# Sixteen Mutants of a Nanobody Against a Putative Nitroreductase

The target is a putative NAD(P)H nitroreductase from a Flavobacteriales bacterium; the binder is a nanobody.

Target sequence: MRLKQVESIQWIASRRSVFPKEFEEGTVSKIEIEQLLEAAKWAPTHKSTEPWRFTVIVDPTQKELLINRQVAALFLSKGESEMVKAKADKFRFIGGKSSAVIAIVMKRDIQERLPVNEELWAVACAVQNIHLHSASMNIGGYWSTGAMTNDDSIREFLNLSEDDIHMGWFYLGRYSKTKTLAKPRMIQEDYVNWM

Starting binder, numbered sequentially along the chain: QVQLVESGGGLVQPGGSLRLSCAASGFTFSIFGMGWYRQAPGKQRELVARFFPIDITIYADSVKGRFTISGDNAKNTVYLQMNSLKPEDTAVYYCNAYSWPSRGGPYLTDYWGQGTQVTVSS

Backbone model:
Amino acid sequence: MRLKQVESIQWIASRRSVFPKEFEEGTVSKIEIEQLLEAAKWAPTHKSTEPWRFTVIVDPTQKELLINRQVAALFLSKGESEMVKAKADKFRFIGGKSSAVIAIVMKRDIQERLPVNEELWAVACAVQNIHLHSASMNIGGYWSTGAMTNDDSIREFLNLSEDDIHMGWFYLGRYSKTKTLAKPRMIQEDYVNWM
Amino acid sequence: QVQLVESGGGLVQPGGSLRLSCAASGFTFSIFGMGWYRQAPGKQRELVARFFPIDITIYADSVKGRFTISGDNAKNTVYLQMNSLKPEDTAVYYCNAYSWPSRGGPYLTDYWGQGTQVTVSS
Repeated sequence: MRLKQVESIQWIASRRSVFPKEFEEGTVSKIEIEQLLEAAKWAPTHKSTEPWRFTVIVDPTQKELLINRQVAALFLSKGESEMVKAKADKFRFIGGKSSAVIAIVMKRDIQERLPVNEELWAVACAVQNIHLHSASMNIGGYWSTGAMTNDDSIREFLNLSEDDIHMGWFYLGRYSKTKTLAKPRMIQEDYVNWM
Repeated sequence: QVQLVESGGGLVQPGGSLRLSCAASGFTFSIFGMGWYRQAPGKQRELVARFFPIDITIYADSVKGRFTISGDNAKNTVYLQMNSLKPEDTAVYYCNAYSWPSRGGPYLTDYWGQGTQVTVSS
């Protein structure tokens, strides 16, 4: 099926980051998450390395374990001051508001047929596809690359190989479209040069 | 009712050893991590060691190599083995536990024991 140009642009324009403070009651189901992740595989991928890997965390006990590992790693690196405890509360808030957490990983091609950046770009395209589909499903998504992404204990939790790159967390939740308006973007003259 | 019960304190000569224990009870939610702070007269309370059930440990620089923290996750209990004790280790040692009392919510809360005296003197 072929989308009309106007409908396709409107769909792309409707995608935005939906921050966890905007998340509402309700779950994003396993079936819905599977449908989101199906979109990822249609990203362009040079030499067909398909480097995207996702770990999906929906179980409340597993989310609690992740949050505790993030906070323990933070305390190990930064101490247990009141300022650091406030950062720990932020991790808990984000995880607690989210129906699901998806770890985004670039799996390095064993043969190293490409520069690392090209595999990172392919994963970013896959995440963008997930985000676009979430907008069409009225599911809020937020891609975070915050602190502790490259922490050794988090890499162990995700069972990453030495050359794999953790590219952050994608948080999912229900939200109301009436709460946030899109911000304006540059006009083409500002980012397009015709030669 | 939340309780942290310390034991194992006492008087010891320099170079000696003591083993502290702390057991948590009365929690209706999971305990995130347990550890020990100490406070000497006229000084601020300071972290000595922290044990997380995910096998992460933290030590103050002043005790590394001399103190060892370990835990029994099933019993919500931690132990502090203190070796090569020095007069400067003299303090009240407080058990501390972190928890998230609200399921899925923020507000990391810590809980304290009443403390146990450790005195290192010649």

Every structure and every binding outcome below is computed: a structure prediction model's reasonable guess, not a measurement.

## 1. Trp100Phe with Gly105Ala

After Trp100Phe and Gly105Ala, the predicted affinity for the target is much lower. The starting design therefore remains the parent. Both positions lie in CDR3. In the parent, Trp100 packs against the target's Ala88, Asp89 and Arg92, while the backbone of Gly105 hydrogen-bonds to Arg92. For the mutant, the model finds no placement it trusts, so no replacement contacts can be read. Phenylalanine is smaller than tryptophan and may cover less of this surface, but the pair was tested together and the loss cannot be assigned to either replacement.

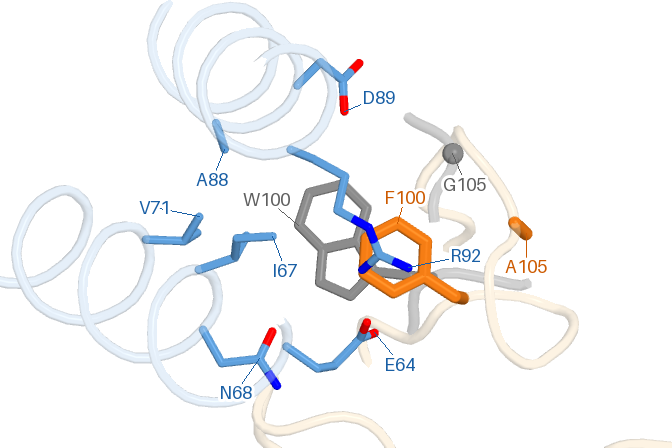
Trp100Phe and Gly105Ala laid onto the parent's pose, with old side chains gray, new ones orange, and target residues including Ala88, Asp89 and Arg92 blue. Only one of the repeated predictions is pictured each time, with dashes for its possible hydrogen bonds; some don't hold up in repeat predictions, and the text doesn't count them.

## 2. Tyr107Lys

Carrying Tyr107Lys, the binder is probably a stronger binder than the parent, by a clear margin, and it becomes the new parent. Residue 107 is in CDR3, where the backbone of Tyr107 hydrogen-bonds to the target's Asp89. In the mutant that bond is no longer seen, and Lys107 makes only slight contact with Asp89. The contacts alone do not account for the gain. A plausible inference is that a positive side chain suits the neighborhood of a negative aspartate, even without a close pairing in this model.

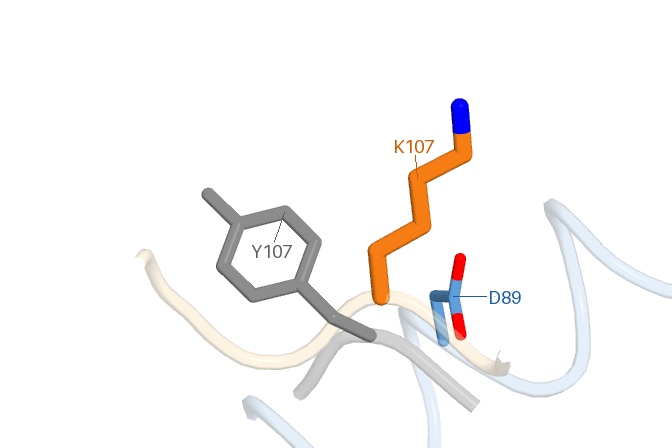
Tyr107Lys beside the target's Asp89.

## 3. Arg50Lys

When Arg50Lys is modeled, the complex with the target is predicted to be strongly destabilized, and the parent stays in place. Arg50, in CDR2, forms a salt bridge with the target's Glu80. Lysine keeps the positive charge, yet the model reaches no reliable placement for this mutant. Charge alone therefore seems not to be enough here. Lysine's different length and smaller charged group may matter, though without a trusted pose this remains an inference.

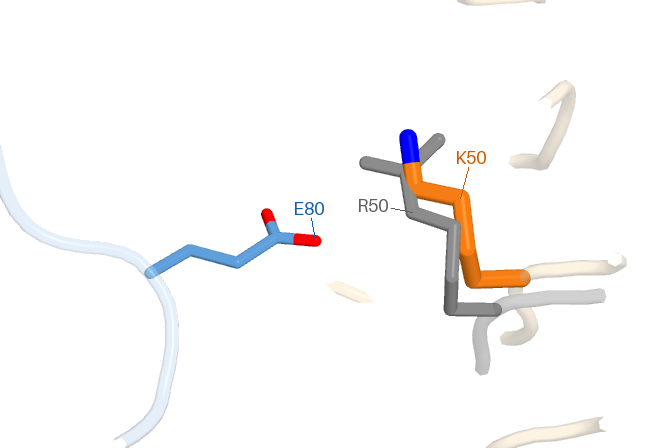
Arg50Lys near the target's Glu80.

## 4. Arg50Ile

Once the Arg50Ile mutant is considered, binding to the target is expected to decrease relative to the parent. The drop is plain, and the replacement is not kept. The salt bridge from Arg50 to the target's Glu80 disappears, and Ile50 packs on the target's Phe75 instead. Around it, the binder's Leu47 loses its packing on Glu80, Tyr98 loses its hydrogen bond to Glu80, and the binder's Asp110 now sits near that same glutamate, like charge facing like. The likely reason is that isoleucine cannot answer Glu80's negative charge. Why lysine is predicted to do even worse is not explained by the contacts.

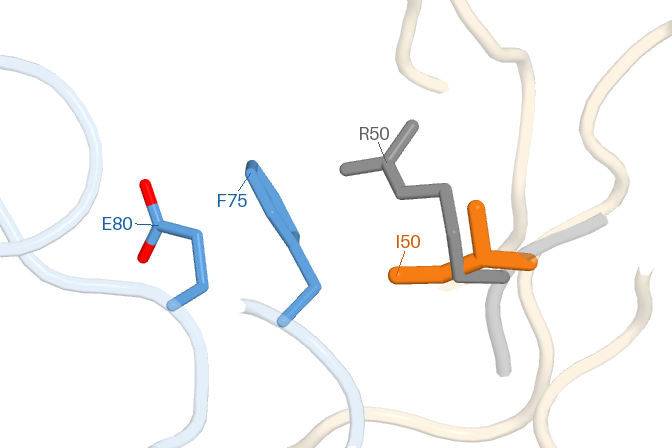
Arg50Ile with the target's Phe75 and Glu80.

## 5. Phe52Asp

Phe52Asp in the binder: likely a much poorer binder than the parent, which is retained. Phe52 belongs to CDR2 and packs on the target's Ala72 and Phe75, a nonpolar patch. With aspartate there, the model offers no dependable pose. The inferred reason is simple: a small, negatively charged side chain is a poor substitute for a large aromatic one against alanine and phenylalanine.

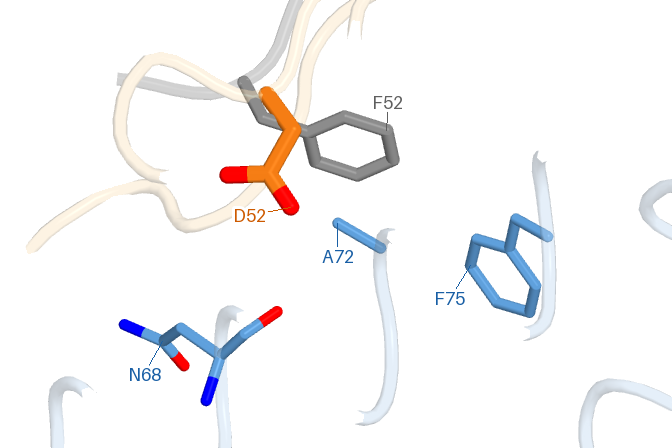
Phe52Asp laid onto the parent's pose, near the target's Asn68, Ala72 and Phe75.

## 6. Ile56Leu

After Ile56Leu, the predicted affinity for the target is far lower, so the parent is unchanged. Ile56, in CDR2, packs on the target's Ala72. Leucine has the same number of atoms and is just as greasy, but the mutant yields no pose to rely on. Lost hydrophobicity is therefore an unlikely explanation. The two side chains differ in where they branch, so this position may be sensitive to shape; the contacts cannot confirm it.

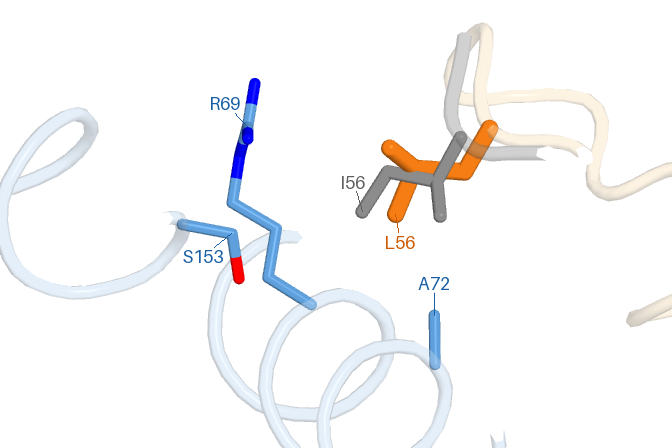
Ile56Leu near the target's Arg69, Ala72 and Ser153.

## 7. Ile56Tyr with Lys107Glu

Carrying Ile56Tyr and Lys107Glu, the binder is probably a far weaker binder than the parent, and neither replacement is carried forward. In CDR2, Tyr56 still packs on the target's Ala72, as Ile56 did. In CDR3, Lys107 only grazed the target's Asp89, whereas the backbone of Glu107 hydrogen-bonds to it. Even so, the whole pose shifts, and the binder's Phe32 loses its packing on Ala72. Glutamate does place a negative charge near a negative aspartate, which may be unfavorable, but the bulkier Tyr56 arrived at the same time and the two effects cannot be separated.

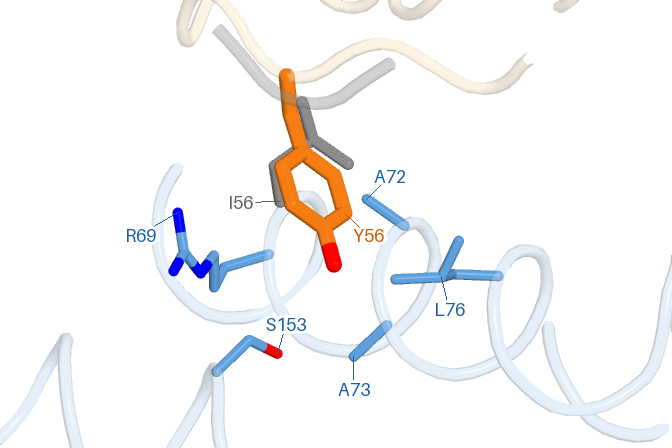
Ile56Tyr among the target's Arg69, Ala72, Ala73, Leu76 and Ser153.

## 8. Arg50Leu with Phe52Pro

When Arg50Leu and Phe52Pro are modeled together, the complex with the target is predicted to be severely destabilized. The parent keeps both original CDR2 residues: Arg50, in its salt bridge with the target's Glu80, and Phe52, packed on Ala72 and Phe75. No trustworthy pose emerges for the double mutant. Leucine removes the charge and proline removes the aromatic ring, so either could plausibly do harm, but this test cannot divide the blame.

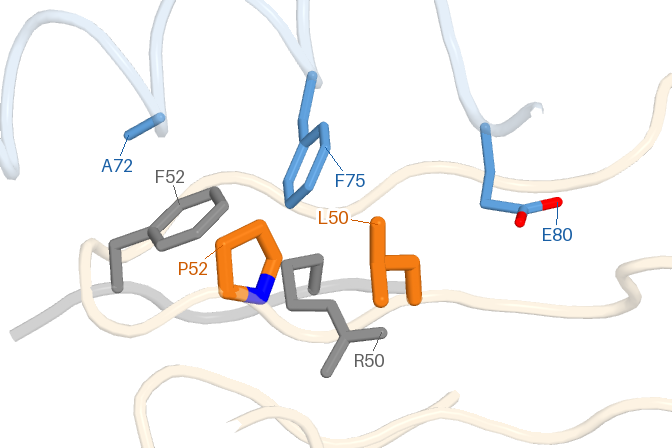
Arg50Leu and Phe52Pro near the target's Ala72, Phe75 and Glu80.

## 9. Phe52Leu with Trp100Gly

Once the Phe52Leu and Trp100Gly mutant is considered, binding to the target is expected to decrease greatly relative to the parent, which stands. Phe52 packs on the target's Ala72 and Phe75. Trp100, in the current parent, packs on Val71, Ala88 and Arg92 and hydrogen-bonds to Asp89. The mutant has no confidently placed interface. Glycine has no side chain with which to replace tryptophan's contacts, a likely contributor, but the share due to Phe52Leu is unknown.

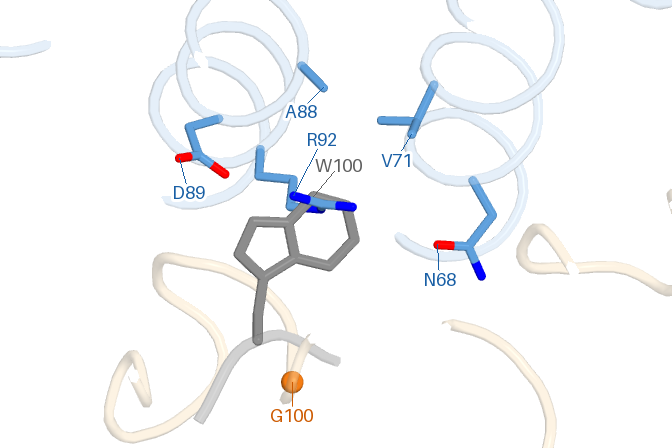
Trp100Gly near the target's Asn68, Val71, Ala88, Asp89 and Arg92.

## 10. Tyr98Gln

Tyr98Gln in the binder: likely a far poorer binder than the parent, so Tyr98 remains. This CDR3 tyrosine packs on the target's Phe75, Glu80 and Lys85, and also hydrogen-bonds to Glu80. The glutamine mutant gives no pose worth interpreting. Glutamine can still form hydrogen bonds, but it has no aromatic ring, so the inference is that the polar group alone does not suffice.

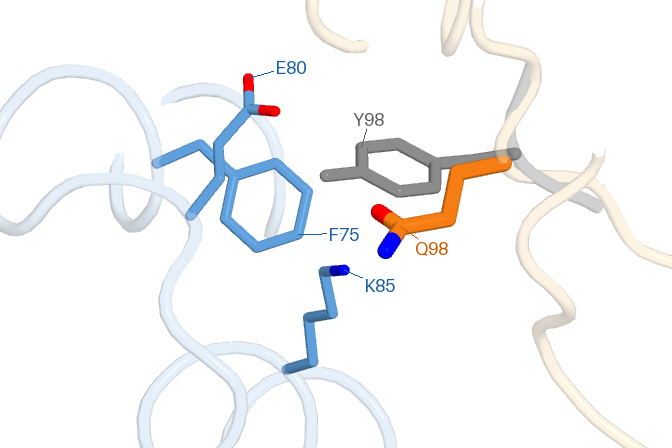
Tyr98Gln laid onto the parent's pose, near the target's Phe75, Glu80 and Lys85.

## 11. Phe32Leu with Ile54Val

After Phe32Leu and Ile54Val, the predicted affinity for the target is clearly higher, and the double mutant becomes the parent. In CDR1, Phe32 packed on the target's Asn68, Val71, Ala72 and Phe75; the smaller Leu32 keeps only Asn68 and Val71. In CDR2, Ile54 packed on Arg69, and Val54 packs on both Asn68 and Arg69. Nearby, the binder's Ile56 gains packing on Leu76 and Ser153. Smaller side chains may let the CDR2 loop settle more closely, but the contributions of the two replacements are not separated.

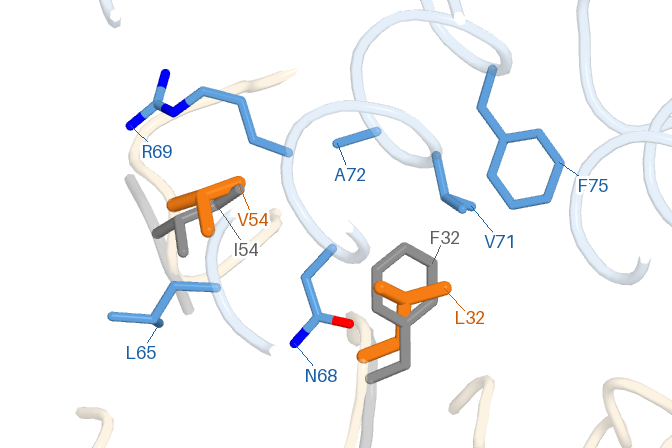
Phe32Leu and Ile54Val near the target's Leu65, Asn68, Arg69, Val71, Ala72 and Phe75.

## 12. Ile58Leu

Carrying Ile58Leu, the binder is probably a much weaker binder than the parent, and Ile58 is kept. In CDR2, Ile58 packs on the target's Phe75 and Leu76. Leu58 holds on to Leu76 but loses Phe75, and the neighboring Ile56 loses its packing on Leu76 and Ser153. Leucine matches isoleucine in size and polarity, so the difference in branching may be what disturbs this packing.

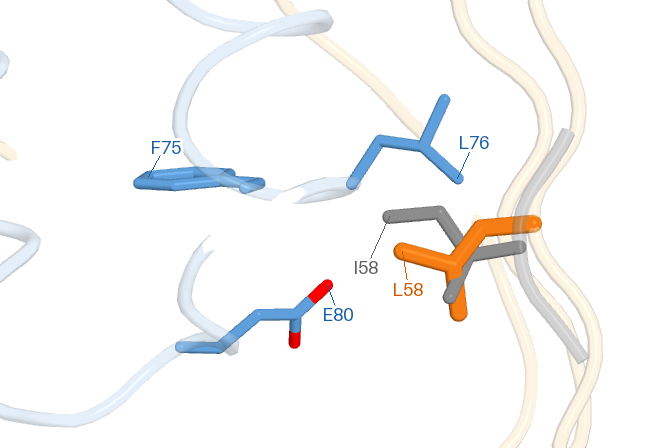
Ile58Leu near the target's Phe75, Leu76 and Glu80.

## 13. Phe52Ile

When Phe52Ile is modeled, the complex with the target is predicted to be strongly destabilized, leaving the parent as it was. Phe52 packs on the target's Ala72 and Phe75. Isoleucine is also nonpolar, yet the model cannot place this mutant with confidence. Since greasiness is retained, the missing size and aromatic ring are the likelier reasons.

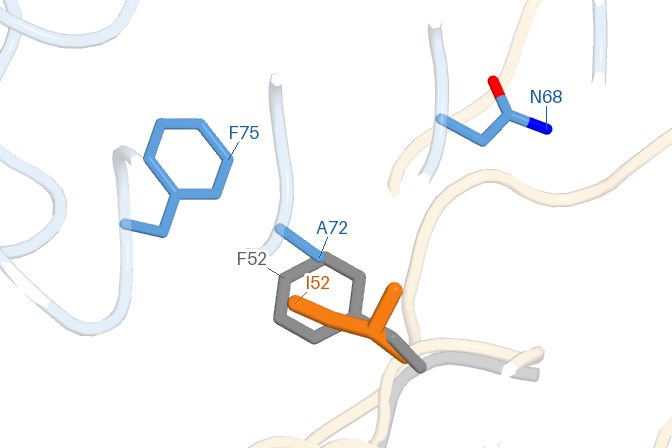
Phe52Ile laid onto the parent's pose, near the target's Asn68, Ala72 and Phe75.

## 14. Ile58Met with Trp100Tyr

Once the Ile58Met and Trp100Tyr mutant is considered, binding to the target is expected to fall far below the parent's, and both replacements are dropped. Met58 keeps Ile58's packing on the target's Phe75 and Leu76 and adds Glu80. In CDR3, Trp100 packed on Val71, Ala88 and Arg92 and hydrogen-bonded to Asp89; Tyr100 packs on Arg92 and hydrogen-bonds to the backbone of Ala88. Elsewhere, the binder's Val54 loses Asn68 and Ile56 loses Ser153. Tyrosine's smaller ring system may cover less of the target, but the pairing prevents a firm assignment.

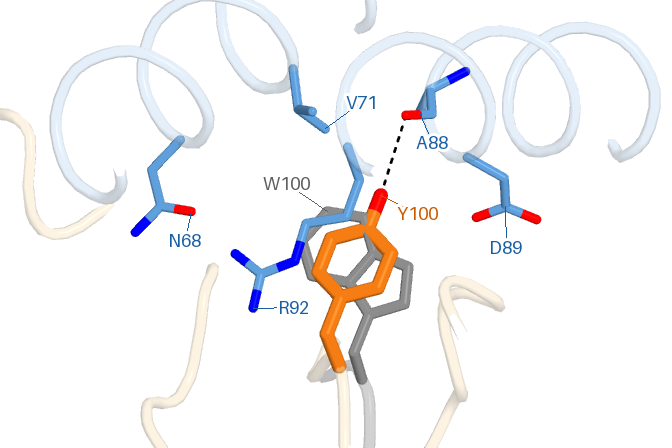
Trp100Tyr near the target's Asn68, Val71, Ala88, Asp89 and Arg92.

## 15. Asp55Gly with Pro106Val

Asp55Gly and Pro106Val in the binder: likely a better binder than the parent, by a clear margin, and the new parent. Asp55, in CDR2, has no steady contact with the target, and neither does Gly55. In CDR3, Pro106 only brushed the target's Asp89, while Val106 packs on Arg92 and Phe93. Other changes accompany this: the binder's Phe29 packs on Glu64, Ile56 adds Ala73, and Trp100 exchanges its hydrogen bond to Asp89 for one to Asn68. The binder's Asp110 also no longer lies near the like-charged Glu82. Valine's new nonpolar contact may help, but Asp55Gly cannot be excluded as a contributor.

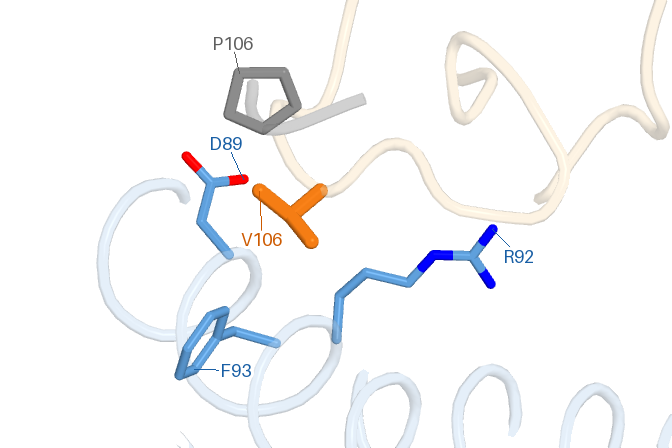
Pro106Val near the target's Asp89, Arg92 and Phe93.

## 16. Arg50Phe with Val54Tyr

After Arg50Phe and Val54Tyr, the predicted affinity for the target is much lower, and the parent is not replaced. Arg50 forms the salt bridge with the target's Glu80; Val54 packs on Asn68 and Arg69, and its backbone hydrogen-bonds to Arg69. The double mutant has no pose firm enough to read. Phenylalanine cannot supply Arg50's charge, a probable cost, though the much larger Tyr54 may also contribute.

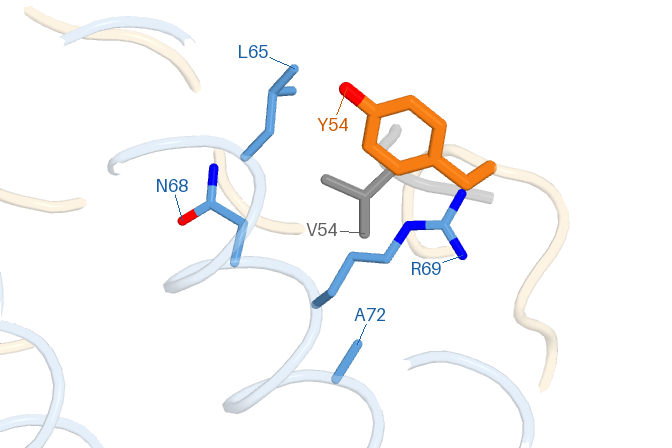
Val54Tyr near the target's Leu65, Asn68, Arg69 and Ala72.

## The Final Design

The best design is the parent that emerged from the fifteenth mutant. It carries Phe32Leu, Ile54Val, Asp55Gly, Pro106Val and Tyr107Lys, and is predicted to bind far better than the starting binder. In its modeled complex, Lys107 forms a salt bridge with the target's Asp89.

Final binder sequence: QVQLVESGGGLVQPGGSLRLSCAASGFTFSILGMGWYRQAPGKQRELVARFFPVGITIYADSVKGRFTISGDNAKNTVYLQMNSLKPEDTAVYYCNAYSWPSRGGVKLTDYWGQGTQVTVSS

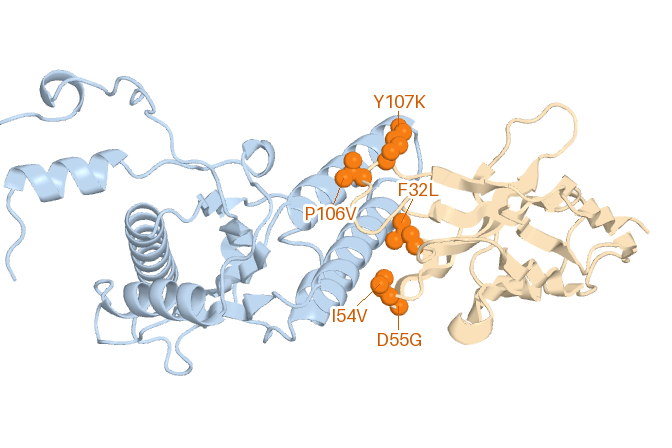
The whole final complex, with the target pale blue, the binder pale orange, and the side chains that differ from the start shown as orange spheres.

## What This Target Wants from a Binder

The predictions favor a binder that matches a mixed surface: a nonpolar patch around the target's Ala72, Phe75 and Leu76, bordered by charged residues.

At position 50, they favor arginine facing Glu80. Lysine and isoleucine each fail alone, so neither charge without arginine's shape nor greasiness without charge is enough. At position 52, keep phenylalanine: aspartate and isoleucine are both predicted to be costly there. Position 98 wants tyrosine, which combines an aromatic ring with a hydrogen bond to Glu80.

Positions 56 and 58 favor isoleucine. Even leucine is predicted to do great harm at either one, so similar hydrophobicity is no guarantee of a safe exchange. Tryptophan at 100 is also the choice to keep, with less certainty, because each of its replacements was tested alongside another change.

Near Asp89, a lysine at 107 is favored. Glutamate there is suspect, though it was tried only with Ile56Tyr. Leucine at 32 with valine at 54, and glycine at 55 with valine at 106, are favored as pairs; their separate contributions remain open.

The broad advice, as far as these predictions go, is to keep the aromatic and isoleucine contacts on the nonpolar patch, meet the target's acidic residues with positive charge, and avoid placing negative charge or a poorly fitting side chain where the packing is already established.